The binder covered a mixed surface of strands, loops and helices on a GNAT family N-acetyltransferase from Pseudomonas, where arginines lay among aromatic and aliphatic side chains. All structures and outcomes here were computed, and none has been verified by experiment.

Target sequence: MRYTPMDLSLRPPIASDYAVIAHWLPDAAACLRWAGDRLSFPFLPHELADRLQIADSQSVCLAMGSAPPVAFAQFWTVITGSVHLGRIIVSASVRGQGVGEVLVRQLIRAAIEATGAERLTLRVYSDNLAAIALYRKFGFVTLDAQSNAQVLFMQADAPIAAAKTT

Starting binder, 81 residues: DDDDDFDDDDFQDELEKLMKKVKKAMKKRKKKGKKAGADDQAAVVADVLKSQDGDNARFYRYDLQQLLKNPELYADFRRRR

Backbone model:
Amino acid sequence: MRYTPMDLSLRPPIASDYAVIAHWLPDAAACLRWAGDRLSFPFLPHELADRLQIADSQSVCLAMGSAPPVAFAQFWTVITGSVHLGRIIVSASVRGQGVGEVLVRQLIRAAIEATGAERLTLRVYSDNLAAIALYRKFGFVTLDAQSNAQVLFMQADAPIAAAKTT
Amino acid sequence: DDDDDFDDDDFQDELEKLMKKVKKAMKKRKKKGKKAGADDQAAVVADVLKSQDGDNARFYRYDLQQLLKNPELYADFRRRR
């Protein structure tokens, strides 16, 4: 099936989506990088939804209609006024096709609409140059005092990020 | 894995744990008769973060400063937990 990025939209996950997402995580290193200590490899696909639970979080899949998802993310309020974007992953089968940009554009909109936050935050591995460049396109900036050598802490002003999604 | 992000599952739990340490350190400074201005709050946050094992505690600097500066925001944070 050929996808065009314009045909993809966010939707809430359904149970069968987690079996698809589980296949995107081929080893313990991938799990640790994406989900930290919350997810031990190997895991049963039906355990994934429970393992990813964060209080007051929302999970979203990027898909064309009822087709299997090609990306996943979560967002949650940390302190009132701030929303954190996390657990962002794109299927390896569609990488390099602009899917990450579609995901981040729609994720920013969804997070702001759901929470009314004025500030978005995320963390990204410092070696993920493609993701860092993408986040900068949407107005995220690195906070050096909150980053370390391995992980950048980035934030965006919600009205600015929202304007860049149009 | 260009689209992978760092996991922060324990963000709220770690933030609350650090905030308790910051509040305890602020009480110590008050007992020593030191002034509790905005510069003192930032210094206490910095000292607490430096005392943590590893370098990941710095992720919480902004949120700690906001919670310490805004008691109503901290009360809201605790209610949400």

The binder's acidic N-terminal loop ran past the target's R33, R38, R87 and R95. Its third helix lay against target residues I79, R119 and Q146 to N148, and its fourth reached T80 and D56. Each variant was compared with the parent sequence, the best design up to that point.

Binding with D to F at position 3 and Y to Q at position 60 was predicted to worsen sharply. In the binder, D3 had rested against the target's V90, while Y60 only grazed its R123. The variant could not be placed reliably, and neither substitution could be blamed individually.

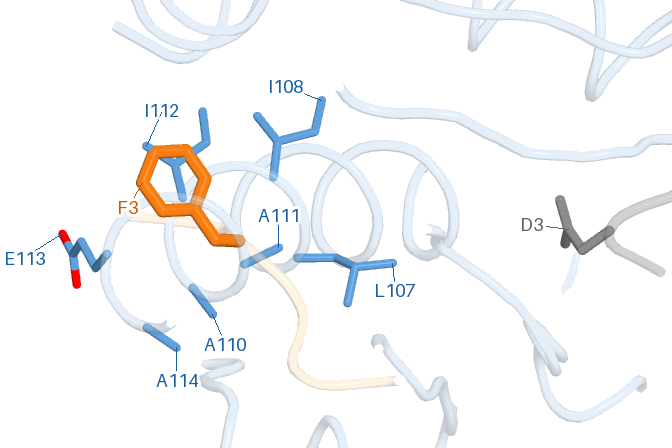
D to F at position 3, overlaid on the parent's pose near target residues L107, I108 and A110 to A114, with the old side chain gray, the new one orange and target residues blue. The close-ups each come from a single predicted structure, whose polar contacts are dashed; a bond that most other predictions lack is treated as absent in the text.

R to L at position 61 was worth a look, because it improved predicted binding. Both side chains lay against the target's Q146 from helix 3. Nearby, binder F59 gained contact with target F153, while binder R58 lost a hydrogen bond to the backbone of target A145. Leucine may have suited this spot by keeping the contact while removing a positive charge from a helix facing target arginines. This variant became the parent sequence.

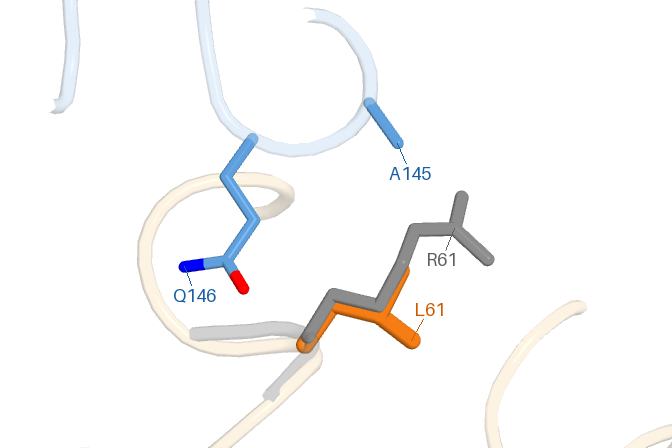
R to L at position 61, beside target A145 and Q146.

R to V at position 58 with Y to D at position 62 signalled a large possible loss of affinity. Binder R58 had hydrogen-bonded to the backbone of target S147, and binder Y62 had leaned on target R119. Valine cannot make that side-chain bond and aspartate lacks the ring's surface, so either might explain why no dependable complex emerged.

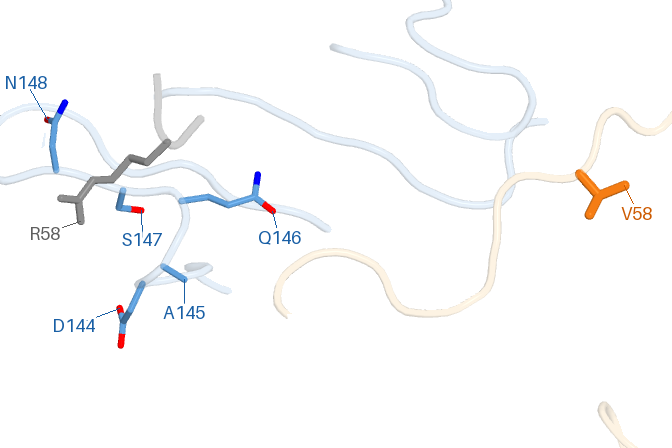
R to V at position 58, overlaid on the parent's pose near target D144 to N148.

Under F to M at position 6 and D to E at position 55, predicted binding was worse. Binder M6 still touched the target's V151, and binder E55 kept the contact and backbone hydrogen bond with its N148. Binder R58 even regained its bond to target A145, so the contacts did not explain the decline.

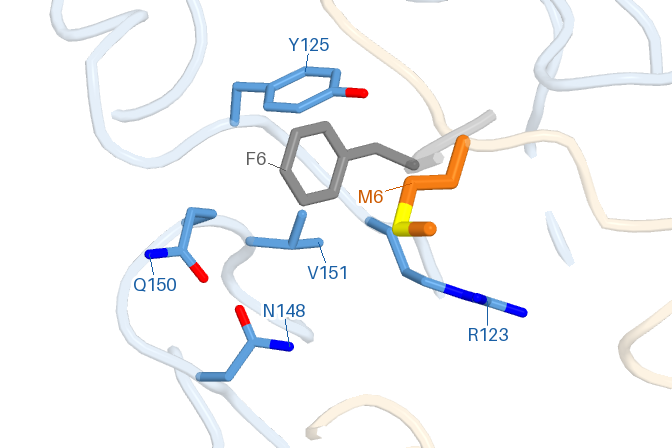
F to M at position 6, among target R123, Y125, N148, Q150 and V151.

With D to Q at position 7 and L to H at position 61, modelled binding fell steeply. Position 7 went from brushing the target's R33, W34 and R87 to a main-chain hydrogen bond with R33. Histidine hardly reached the target's Q146, although binder F59 now met it. Losing leucine's contact was a plausible cause, but the effects were not separated.

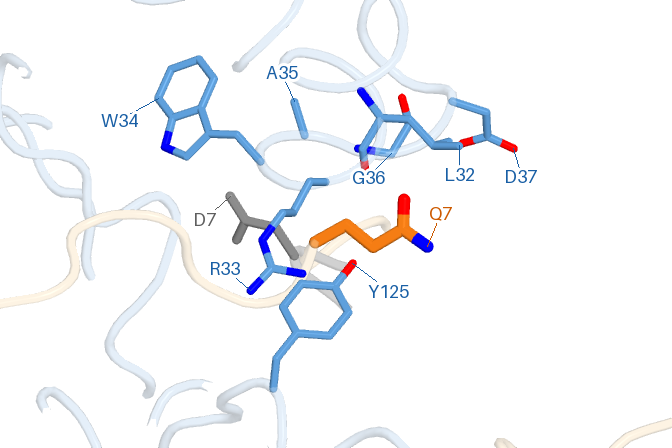
D to Q at position 7, beside target L32 to D37 and Y125.

D to N at position 63 deserved attention, because it severely impaired predicted binding. The aspartate, on helix 3, had touched the target's I79 and formed a salt bridge with its R119. Asparagine is nearly the same size but neutral, and the variant had no trustworthy pose, which suggested that the charge itself mattered.

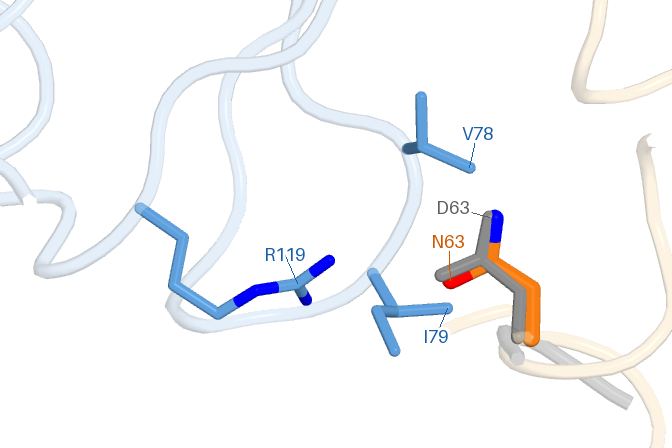
D to N at position 63, near target V78, I79 and R119.

D to K at position 4 with F to M at position 11 pointed to a large possible gain in affinity. Binder D4 had only skimmed the target's Y125 and Q150. K4 instead lay against target I89 and made a backbone hydrogen bond to N128, despite the like charge of R95 nearby. In helix 1, M11 kept the phenylalanine's contacts with target V78 and R123 and traded F153 for W76 and H84, perhaps because a flexible chain fitted better there. Binder D3 also settled against target V90, and binder D5 hydrogen-bonded to target Y135. Neither substitution was tested alone, and both passed into the new parent sequence.

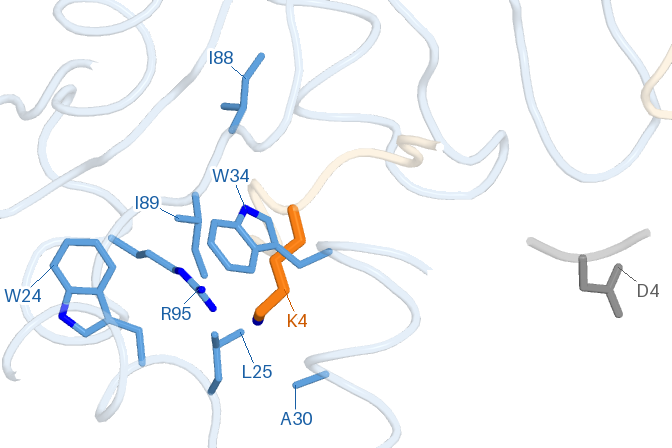
D to K at position 4, with the old binder overlaid on the new pose near target W24, W34, I88, I89 and R95.

Under R to V at position 58 and Q to E at position 66, binding was expected to be far worse. The arginine had engaged the target's Q146 and S147, and the glutamine its I79. No credible pose remained. Both variants carrying V58 had now fared badly, but a charge beside the nonpolar I79 might also have been costly.

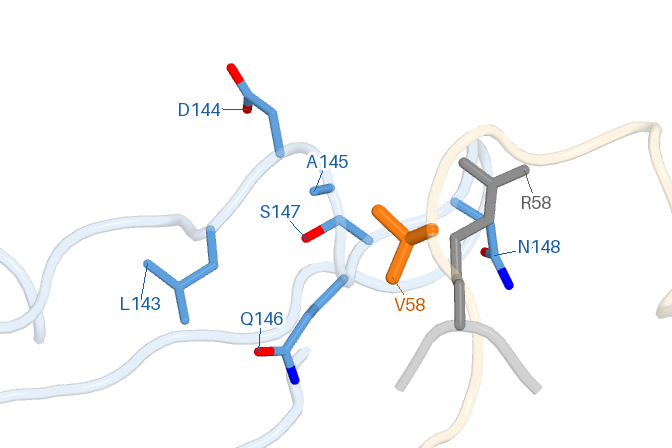
R to V at position 58, overlaid on the parent's pose near target L143 to N148.

Predicted binding with D to E at position 76 held. The longer acid on helix 4 kept the hydrogen bond to the target's T80 and added some contact with it, while binder D5 lost its bond to target Y135. Either acid apparently served, and the parent sequence stayed.

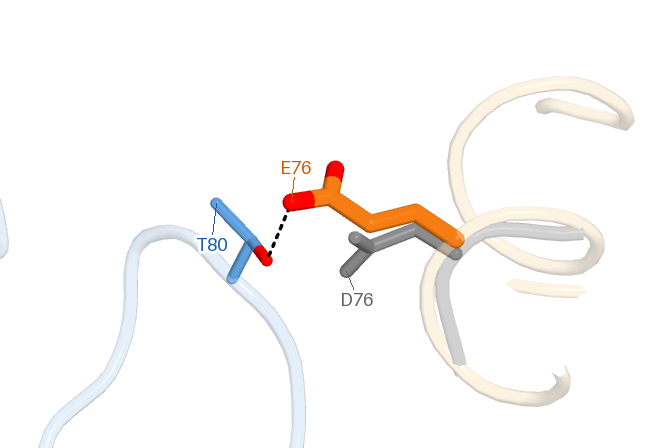
D to E at position 76, beside target T80.

Q to M at position 12 merited a look, because it left computed binding about where it was. This helix 1 residue exchanged a hydrogen bond to the backbone of target T77 for nonpolar contact with target V78, seemingly an even trade. It was not kept.

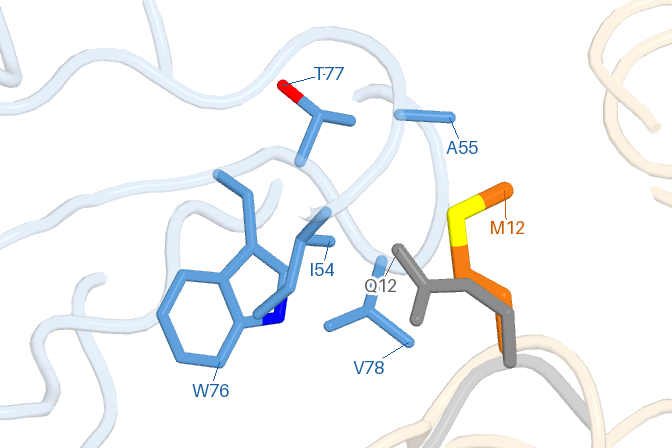
Q to M at position 12, among target I54, A55 and W76 to V78.

K to L at position 31 registered as probably neutral for affinity. Neither side chain at this helix 1 position made lasting contact with the target, and the lysine stayed.

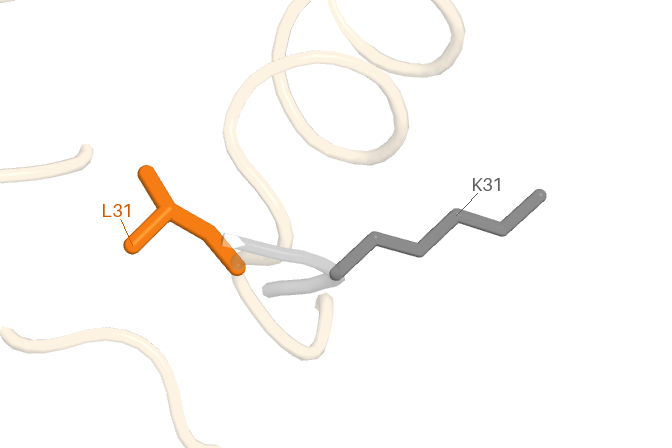
K to L at position 31, with the old binder overlaid on the new pose and no target residue close enough to show.

Under D to S at position 3 and K to D at position 4, predicted binding was essentially unaffected. Position 3 moved from the target's V90 to its I89 and hydrogen-bonded to its R95. Position 4 gave up its contacts for a salt bridge with target R33. This hinted that M11 had supplied much of the earlier gain, although S3 could have compensated for losing the lysine. The parent sequence was retained.

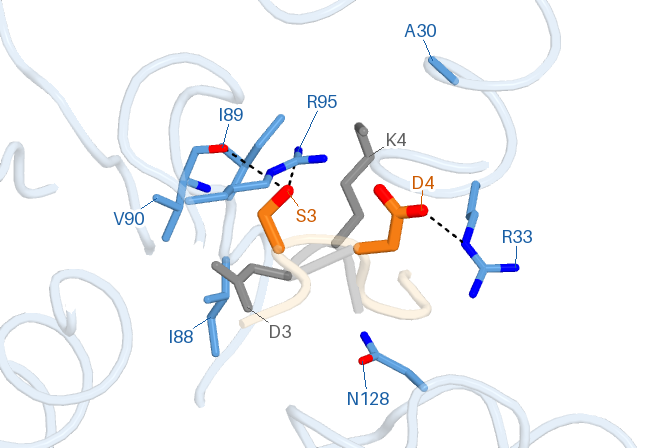
D to S at position 3 and K to D at position 4, near target R33, I88 to V90, R95 and N128.

With D to R at position 5, modelled binding held steady. The aspartate had sat against the target's I88, V124 and Y135, whereas arginine went to its L32. Binder D3 lost target V90, and binder K4 its bond to target N128. The loop seemed able to rearrange at little cost, and D5 stayed.

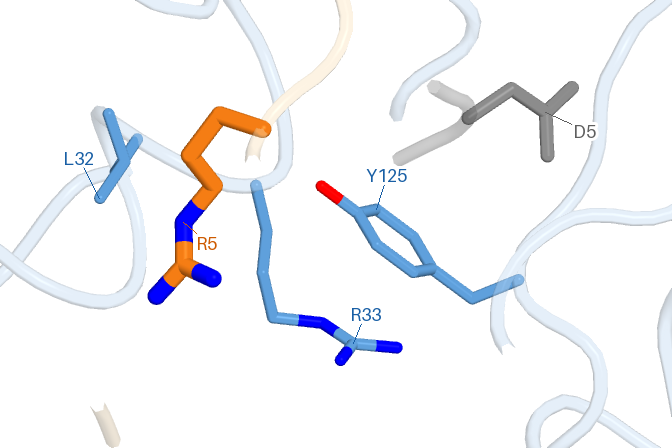
D to R at position 5, with the old binder overlaid on the new pose near target L32, R33 and Y125.

R to Y at position 80 was of interest, because it greatly weakened predicted binding. The arginine, at the end of helix 4, had formed a salt bridge with the target's D56. Tyrosine could not replace that charge pair, which may be why the variant found no convincing pose.

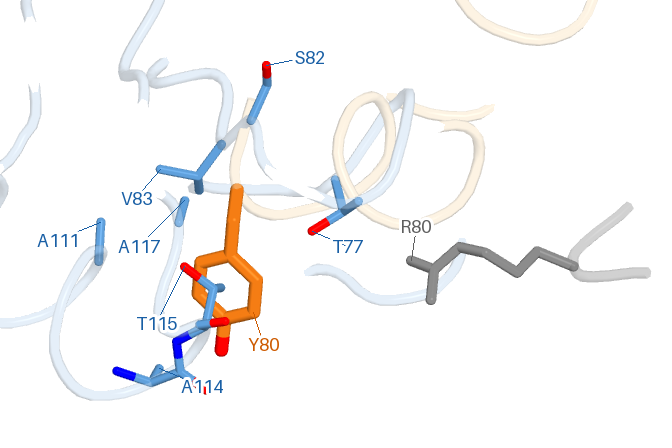
R to Y at position 80, overlaid on the parent's pose near target T77, S82, V83 and A114.

D to Q at position 7, this time alone, suggested little change in predicted affinity. In this parent, D7 touched the target's W76, hydrogen-bonded to its H84 and paired with its R87. Glutamine gave these up and just brushed target R33 and R123, but binder D8 took over at W76 and H84. The substitution was not kept. Its neutrality cast suspicion on H61 in the earlier pair, though the parent had changed since.

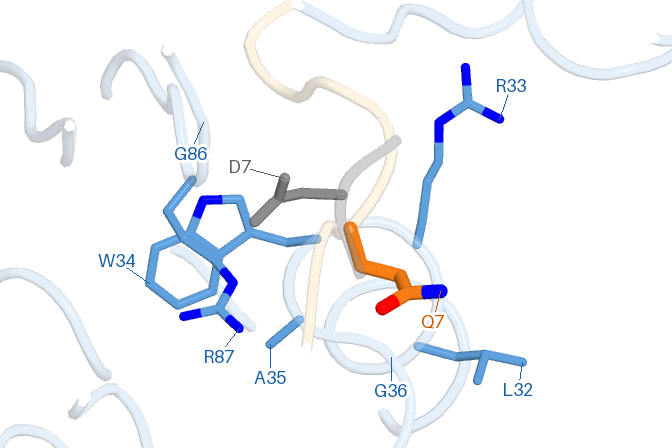
D to Q at position 7, near target L32 to G36, G86 and R87.

Under D to G at position 63 and Q to E at position 66, computed binding was much worse. Both original residues had touched the target's I79, and glycine removed the salt bridge to its R119. The complex could not be modelled with confidence. Losing D63 had already been enough for that, so the effect of E66 remained unknown.

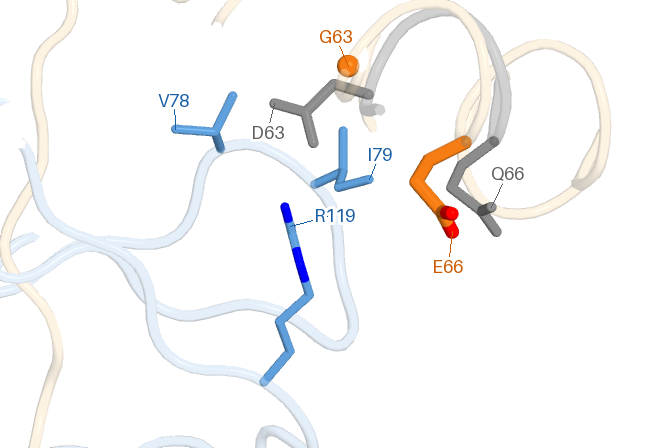
D to G at position 63 and Q to E at position 66, overlaid on the parent's pose near target V78, I79 and R119.

Binding with D to E at position 2 was predicted to hold. Aspartate had scarcely reached the target's N128, and glutamate made no persistent contact. Binder D3 and K4 again let go of target V90 and N128 without evident cost, and the parent sequence stood.

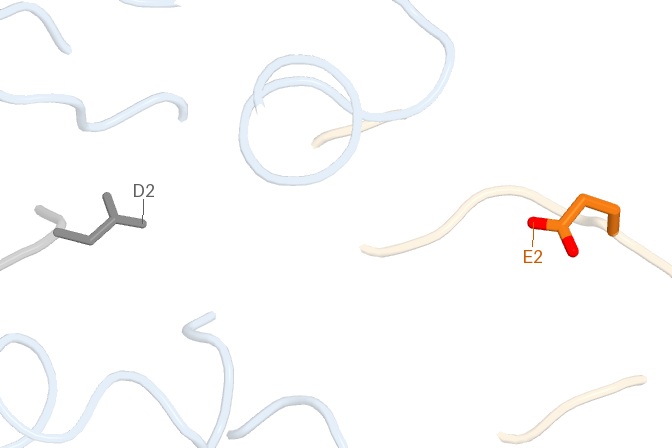
D to E at position 2, with the old binder overlaid on the new pose and no target residue within drawing range.

The best design carried D to K at position 4, F to M at position 11 and R to L at position 61. It had a confidently modelled interface and was predicted to bind far better than the start.

Final sequence: DDDKDFDDDDMQDELEKLMKKVKKAMKKRKKKGKKAGADDQAAVVADVLKSQDGDNARFYLYDLQQLLKNPELYADFRRRR

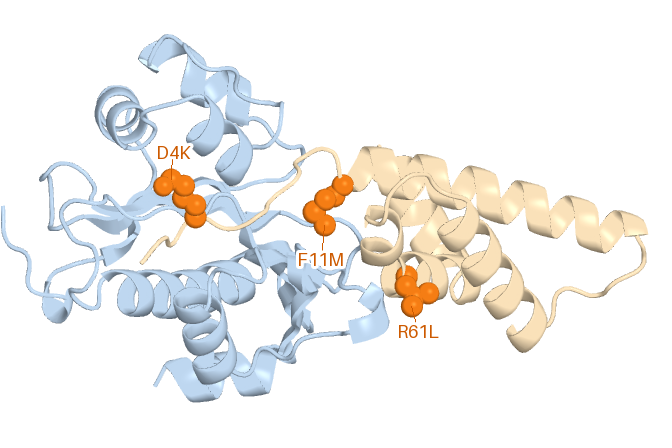
The final complex, with the target pale blue, the binder pale orange and the side chains that differ from the start as orange spheres.

The predictions most clearly favored an acid at binder position 63, facing target R119, and an arginine at 80, facing target D56. They preferred leucine at 61 against target Q146 and, less certainly, methionine at 11 among target W76, V78, H84 and R123. Binder F59 lay at the center of the helix 3 contacts but was never varied. The binder's R58, Y60, Y62 and Q66 looked best left alone, as did F6 and D55, though each was changed only in pairs. Positions 2 to 5, 7, 12, 31 and 76 tolerated at least some change. Above all, the predictions argued against removing the charges at 63 and 80, even with a side chain as similar as asparagine is to aspartate.